A tyrosine on one strand of the target marks this binding site, which also takes in a proline-rich loop and two arginines. The target is a chagasin domain-containing protein (proteinase inhibitor family I42) from Catenulispora, and the sequence used may be a single domain of it.

Target: MPSEPHPTTSKPGVPPPPSGPATCLSGTFSVVYPATDNPVRSACVHMGTAVNIELLALRGVTWTPAASSDLSVATVTDEVTPPGTRHDHVTLLRPGTVTFTSASTYNPDPHGPPTRQWTLTLTIVP

Starting design, a 65-residue minibinder: QSLFDYLSEKEIREISKDYKKYLSRRYKKDGVDDGPSLETIIDWNKNPENRKRFLNYYYKYLLSQ

A model of the two together, with the target as the first chain:
């Protein structure tokens, strides 16, 4: 450790450790979007981690269900709660890298350009 | 296809600026806090089917002024 031990809390302004095999998450990993600060765009998790995505209801738009880039690596079970918050529960099938995407579309014109685009790249390790 | 199939990148950018202004007015009326960036609209309009759909709506809008 570079002379700054942190047994329970970080120094003010110290960011969380970057994703990597030694710092990959286990247990539960949850992402909420939109976020109040920089949104989470990537993460590293161990197999068996409970992964949950919450795409918060936005006025006048609708999120598409989160889509997995590789269904052999991870799948998504989608739920919607009023007033339109989308809950995407991820099932991890094997180690690998997968990207999840969604877009919010303007309700009167759902085939027009998306109002927001969301993405998360997930690295899954044993 | 239509004359709009031959638009240059500069012309697509100018039309996309107008489209963004139009959408911003609609979004504000509907209480939508956030809309697509100009670059998102430009990329959207590079796709011929998206551009064709937009130009048909925008042309009708211009005629209704």
């Amino acid at each position: 450790m570079p002379s700054e031990p942190h047994p329970t809390t970080s120094k003010p302004g110290v960011p969380p450790p970057p994703s990597g095999p030694a710092t990959c998450l286990s247990g539960t990993f949850s992402v909420v979007y939109p976020a109040t600060d920089n949104p989470v765009r990537s993460a590293c998790v161990h197999m068996g981690t409970a992964v949950n995505i919450e795409l918060l209801a936005l006025r006048g738009v609708t999120w598409t269900p989160a889509a997995s880039s590789d269904l052999s690596v991870a799948t998504v079970t989608d739920e919607v709660t009023p007033p339109g918050t989308r809950h995407d529960h991820v099932t991890l099938l094997r180690p690998g890298t997968v990207t999840f995407t969604s877009a919010s579309t303007y309700n009167p014109d759902p085939h027009g350009p998306p109002t927001r685009q969301w993405t998360l790249t997930l690295t899954i390790v044993p | 296809q239509s004359l709009f199939d031959y638009l240059s990148e500069k012309e697509i950018r100018e039309i996309s600026k107008d489209y963004k202004k139009y959408l911003s007015r609609r979004y504000k009326k509907d209480g939508v806090d956030d809309g697509p960036s100009l670059e998102t609209i430009i990329d959207w309009n590079k796709n011929p089917e998206n551009r064709k759909r937009f130009l048909n709506y925008y042309y009708k809008y211009l005629l209704s002024q």

All structures and binding effects described here are computed, and none has been measured.

The tyrosine is the target's Tyr106, surrounded by the binder's Arg26, Tyr27 and Asp30 from helix 1 and Val32 from the following loop. Along the target's Gly112–Pro113–Pro114 stretch lie the binder's Tyr19, Pro36 and Trp44, while the binder's Asp34 forms a salt bridge with the target's Arg116. Each trial makes substitutions in the reference, the best design up to that point, and is compared with it.

## Trial 1: Y19F and D30E

Y19F removes the hydroxyl from a helix 1 tyrosine that rests on the target's Pro113. D30E lengthens the aspartate that hydrogen-bonds to the target's Tyr106. Predicted binding is reduced, and the starting design remains the reference. The variant cannot be placed reliably on the target. A longer acid might misalign the hydrogen bond, but the two effects cannot be separated.

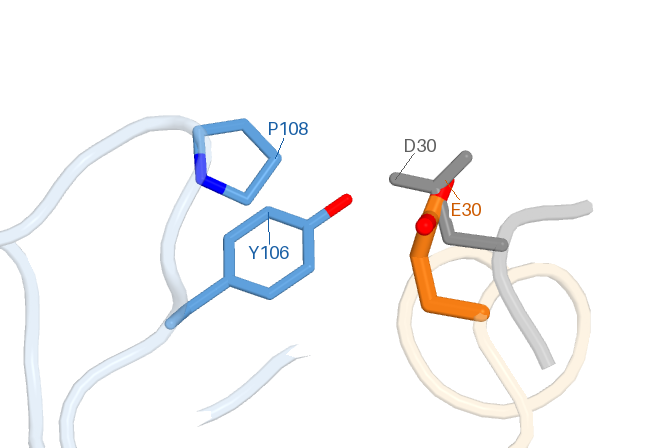
D30E beside the target's Tyr106 and Pro108, with the old side chain gray, the new one orange and target residues blue. Only one of the repeated predictions is pictured each time, with dashes for its possible hydrogen bonds; the text goes by what most predictions agree on, which may be fewer bonds.

## Trial 2: G35L

The binder's Gly35, in the loop after helix 1, only grazes the target's Thr115. With leucine here, the modelled interface improves, and G35L enters the reference.

Leucine also makes little contact. The binder's Pro36 gains the target's Pro114, while Trp44 loses it and Val32 loses the target's Val61. Since leucine permits fewer backbone conformations than glycine, the benefit may come from a steadier loop.

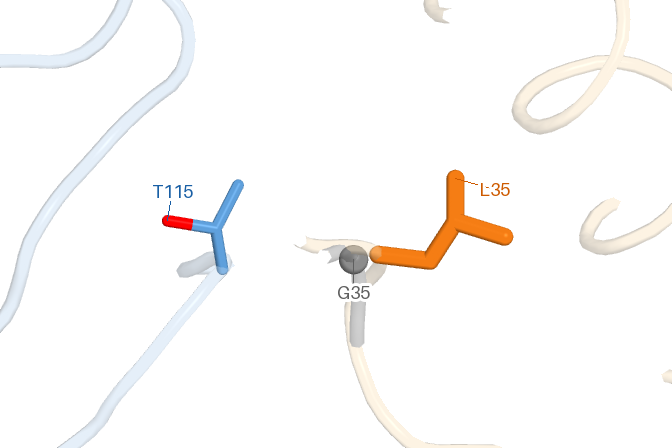
G35L near the target's Thr115.

## Trial 3: G31L

G31L replaces another glycine in the same binder loop, one that brushes the target's Arg59. The predicted effect is strongly negative, and the reference is kept. No dependable binding mode emerges. The loop may need a backbone conformation here that glycine adopts easily, or there may be no room for a side chain.

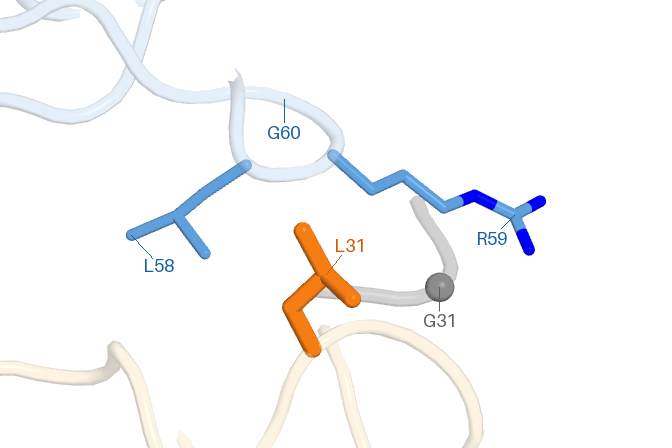
G31L, laid onto the reference pose, with the target's Leu58, Arg59 and Gly60.

## Trial 4: V32Y and D34E

V32Y enlarges a loop valine lying against the target's Gly60 and Tyr106, and D34E extends the aspartate paired with the target's Arg116. The modelled interface deteriorates sharply, so neither is kept. The binder's position becomes uncertain. Tyrosine could be too bulky for the valine's space, although this trial alone cannot assign the loss.

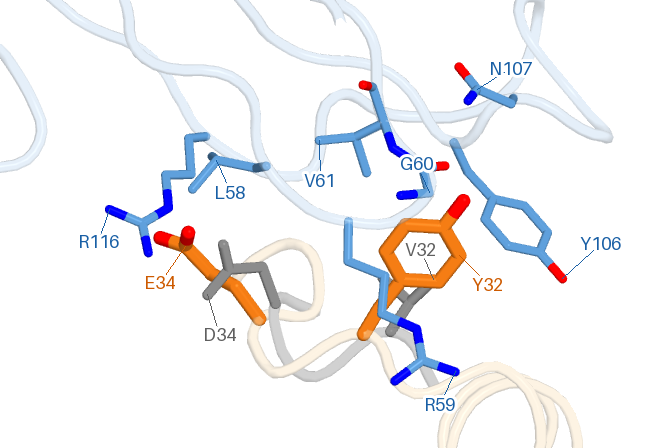
V32Y and D34E, laid onto the reference pose, with target residues including Gly60, Val61, Tyr106 and Arg116.

## Trial 5: P36R

The binder's Pro36 lies across the target's Pro113, Pro114 and Thr115. Arginine in its place is predicted to destabilize the complex, and proline stays. The model finds no trustworthy arrangement for the variant. A long, charged chain probably substitutes poorly for a compact ring that both restrains the loop and covers a largely nonpolar surface.

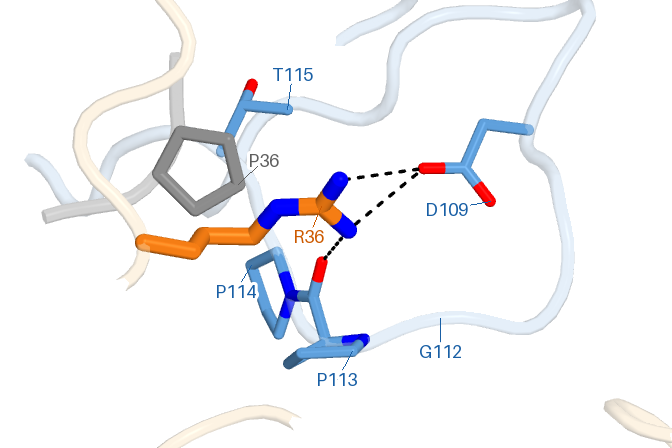
P36R beside the target's Asp109 and Gly112 through Thr115.

## Trial 6: Y27N

Y27N puts a small amide in place of the helix 1 tyrosine touching the target's Tyr106 and Thr115. Predicted binding is reduced, and the substitution is dropped. With no reliable pose to inspect, the likely explanation is that asparagine offers too little nonpolar surface to replace the ring.

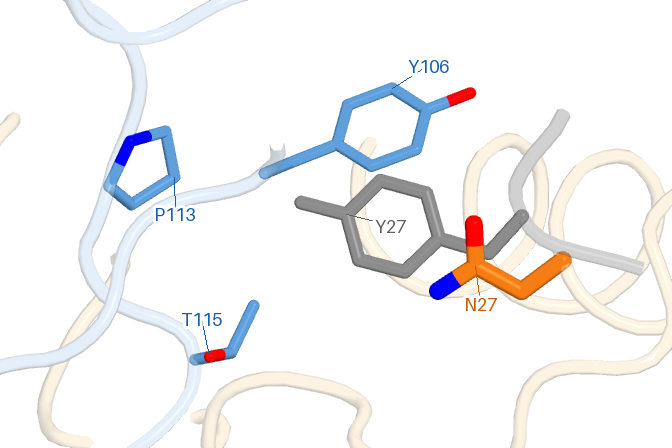
Y27N, laid onto the reference pose, with the target's Tyr106, Pro113 and Thr115.

## Trial 7: T40E

Thr40, in the binder's helix 2, sits against the target's Pro114. Glutamate here is predicted to destabilize the complex severely, so the reference stands. The binder has no well-defined placement. Proline offers a carboxylate no hydrogen-bond donor, so the charge may lose water without gaining a partner.

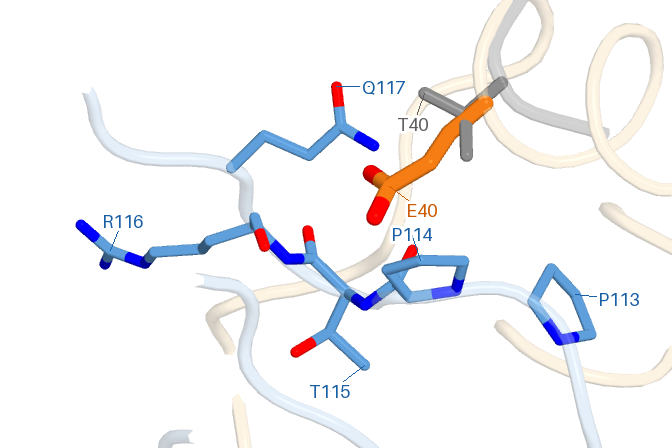
T40E, laid onto the reference pose, with the target's Pro113 through Gln117.

## Trial 8: Y19M

Y19M exchanges the binder tyrosine on the target's Pro113 for methionine. Predicted binding is improved, and the reference now carries Y19M and G35L.

Methionine touches the same proline, so no new partner accounts for the gain. Its flexible, nonpolar chain may fit this spot more comfortably than a rigid aromatic ring.

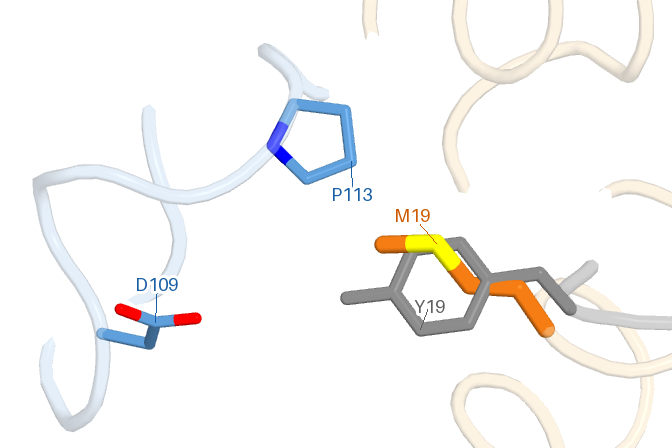
Y19M with the target's Asp109 and Pro113.

## Trial 9: M19K

M19K turns the binder's new methionine, still against the target's Pro113, into lysine. The modelled interface deteriorates greatly, and methionine is retained. The variant's pose is unresolved. Both side chains are long and flexible, which points to lysine's charge as the likely problem beside a nonpolar ring.

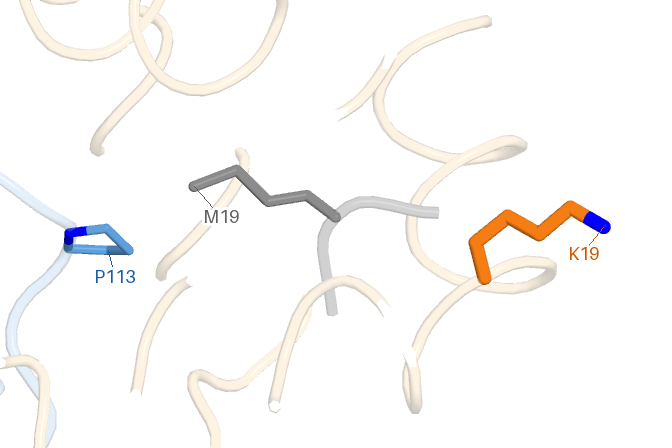
M19K, laid onto the reference pose, with the target's Pro113.

## Trial 10: D34E and N45L

D34E lengthens the binder aspartate that touches the target's Thr115 and pairs with Arg116. N45L replaces a helix 2 asparagine with no consistent target contact. Together they are predicted to stabilize the complex, and both join the reference.

Glu34 keeps the salt bridge and Thr115 and also reaches the target's Leu58 and Val61. Leu45 makes no lasting contact, though leucine generally favors helices more than asparagine does. Elsewhere, the binder's Tyr58 gains a hydrogen bond to the target's Asp109, while Trp44 loses one to the backbone of the target's His111. Neither substitution can take sole credit, but the result casts suspicion on V32Y in trial 4.

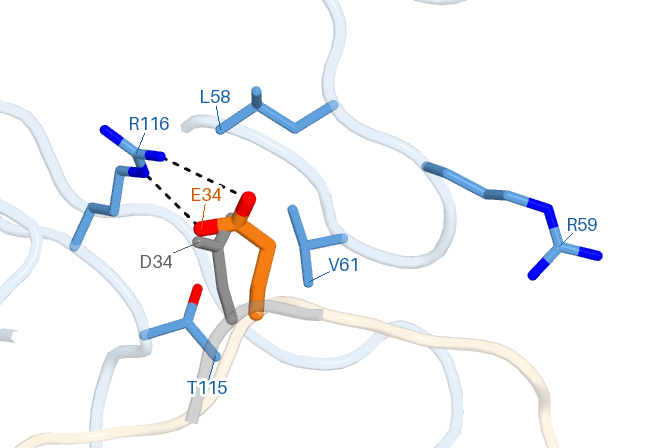
D34E among the target's Leu58, Arg59, Val61, Thr115 and Arg116.

## Trial 11: Y27V

The binder's Tyr27, whose partner is now the target's Tyr106, becomes valine. The predicted effect is strongly negative, and the reference is unchanged. No credible pose results. Valine is probably too short to replace the ring, and its branching near the backbone is unfavorable in a helix.

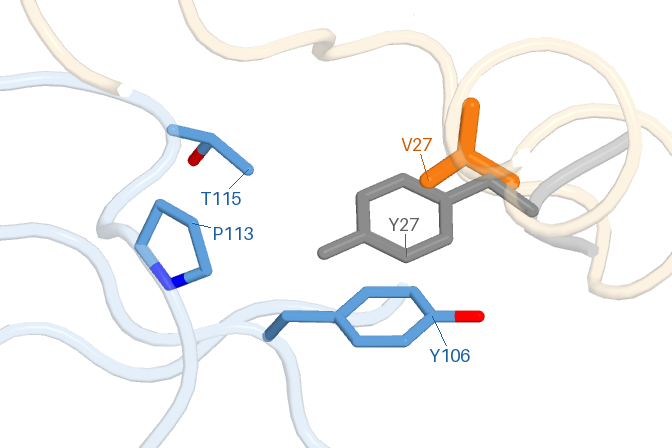
Y27V with the target's Tyr106, Pro113 and Thr115.

## Trial 12: Y27W

Y27W offers the target's Tyr106 a larger aromatic neighbor than the binder's tyrosine. Predicted binding is greatly reduced, so tyrosine stays.

Tryptophan touches the target's Tyr106, Pro113 and Thr115, the binder's Val32 regains Val61, and Trp44 recovers its hydrogen bond to His111. However, the binder's Arg26 loses Tyr106, Glu34 loses Val61, and the backbone of Gly31 loses a hydrogen bond to the target's Arg59. The larger ring seems to win its contacts by displacing its neighbors.

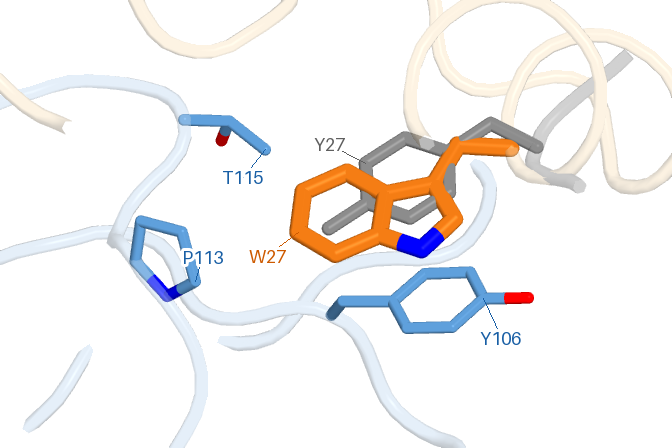
Y27W with the target's Tyr106, Pro113 and Thr115.

## Trial 13: E34W

The binder's Glu34 touches the target's Leu58, Val61 and Thr115 and pairs with Arg116. With tryptophan there, the modelled interface deteriorates, and glutamate is kept.

The indole meets the target's Pro34, Leu58, Trp63 and Arg116. The binder's Leu35 adds a backbone hydrogen bond to Arg116, and Tyr27 regains Thr115. These gains apparently do not make up for the lost salt bridge.

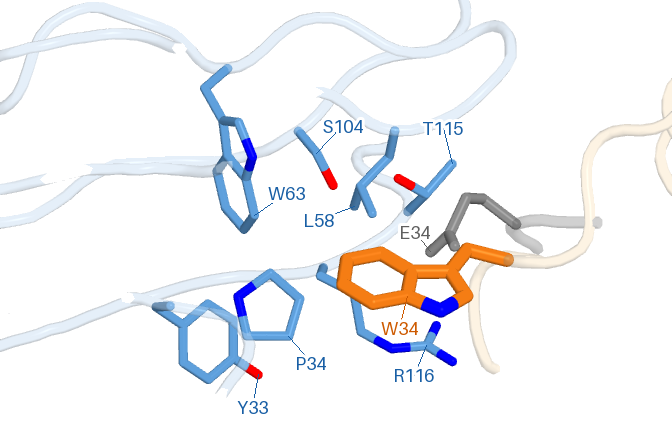
E34W with target residues including Pro34, Leu58, Trp63 and Arg116.

## Trial 14: G31F

G31F adds a ring at the binder glycine whose backbone hydrogen-bonds to the target's Arg59. It is predicted to destabilize the complex markedly and is discarded. As with leucine here, the binder cannot be positioned with confidence. Both results suggest tight space or a need for glycine's backbone freedom, though small side chains remain untested.

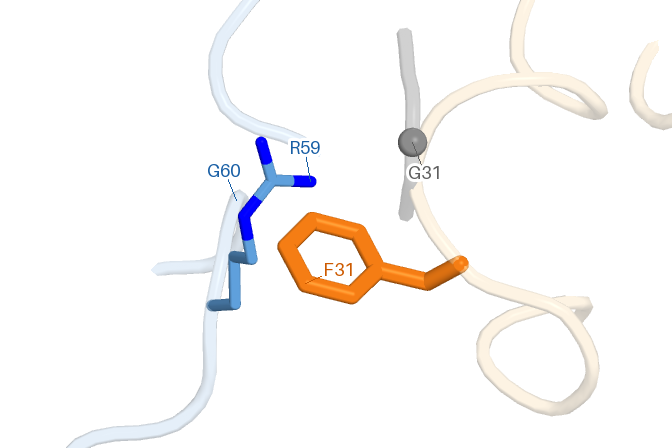
G31F, laid onto the reference pose, with the target's Arg59 and Gly60.

## Trial 15: Y27M

Y27M replaces the binder ring against the target's Tyr106 with a flexible chain. The predicted effect is negative, and the reference holds.

Methionine touches Tyr106 and Thr115, and hydrogen bonds appear from the binder's Arg26 backbone to Tyr106 and from Trp44 to His111. Yet Gly31 loses its bond to the target's Arg59, and Glu34 loses Val61 and Thr115. Tyrosine may be better at supporting the adjacent binder loop.

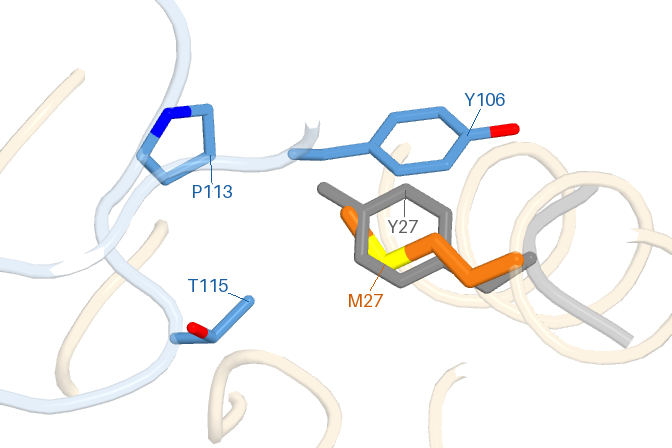
Y27M with the target's Tyr106, Pro113 and Thr115.

## Trial 16: Y27L

Y27L sets leucine in place of the same binder tyrosine next to the target's Tyr106. Predicted binding is reduced, and leucine is not adopted.

The Tyr106 contact survives and the binder's Trp44 regains its bond to His111, while Glu34 loses the target's Val61. These small shifts do not clearly explain the result, but the whole series suggests that tyrosine's size and flat shape matter.

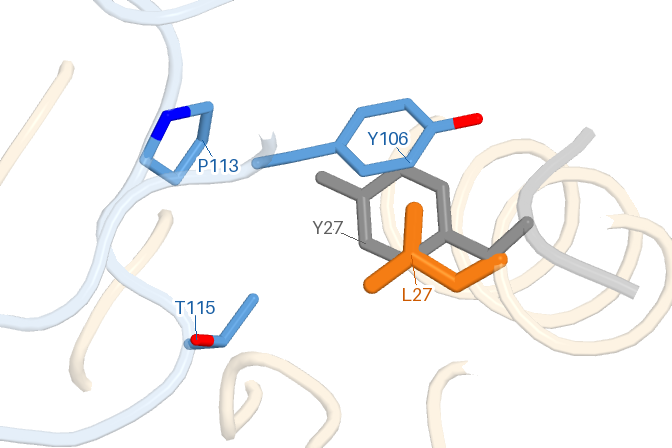
Y27L with the target's Tyr106, Pro113 and Thr115.

## Trial 17: P36A

P36A trims the binder proline spanning the target's Pro113, Pro114 and Thr115 to alanine. The modelled interface deteriorates substantially, and proline remains.

Alanine scarcely reaches those residues. The binder's Tyr27 regains Thr115 and Trp44 its bond to His111, but Gly31 loses its bond to Arg59, Glu34 loses Val61, and Tyr58 no longer rests against Asp109. With the arginine result, this suggests that proline supplies both a close fit and the loop's shape.

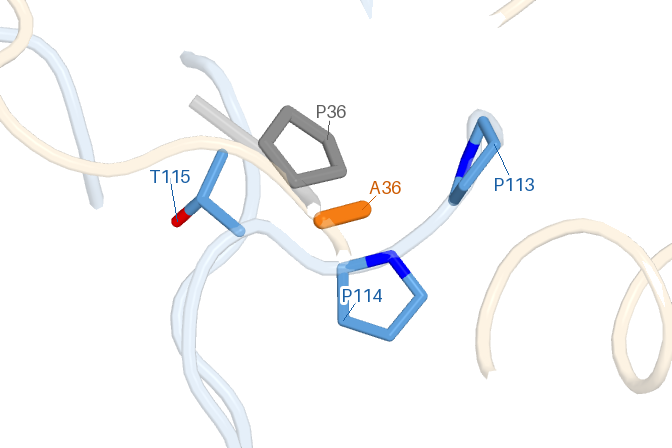
P36A with the target's Pro113, Pro114 and Thr115.

## The resulting design

The best design overall carries Y19M, D34E, G35L and N45L. Its predicted binding is greatly improved over the start, and its interface is modelled with confidence.

Final design: QSLFDYLSEKEIREISKDMKKYLSRRYKKDGVDELPSLETIIDWLKNPENRKRFLNYYYKYLLSQ

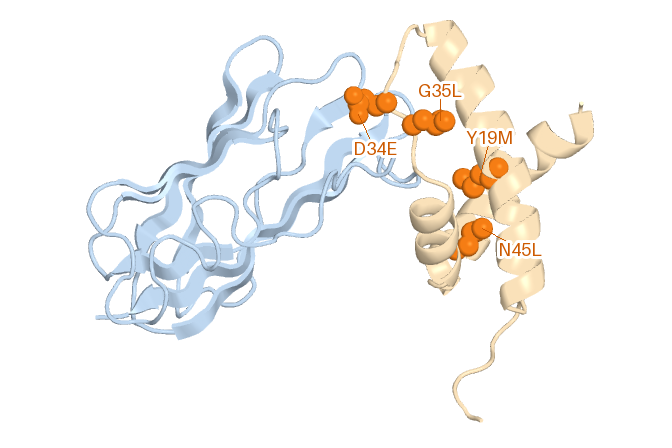
The whole final complex, with the target pale blue, the binder pale orange and side chains that differ from the start as orange spheres.

## What this target wants

Around the target's Tyr106, the predictions favor tyrosine at binder position 27 over every replacement tried, larger or smaller. Arg26, Val32 and the hydrogen-bonding Asp30 complete this cluster, though Arg26 was never varied and the other two only in paired substitutions.

Over the target's Pro113 and Pro114, they favor uncharged side chains: methionine at binder position 19, proline at 36 and threonine at 40, alongside the untested Leu23, Ile41 and Trp44.

In the binder loop, they favor glycine at 31, hydrogen-bonded to the target's Arg59, leucine at 35, and an acid at 34 facing the target's Arg116. The best design uses glutamate there, introduced together with Leu45. The binder's Arg53 and Tyr58, also untested, give the target's Asp109 a salt bridge and a hydrogen bond.

The predictions argue against placing charges on the target's prolines, adding bulk at binder position 31 and probably 32, trimming Pro36, or trading the Arg116 salt bridge for a large ring.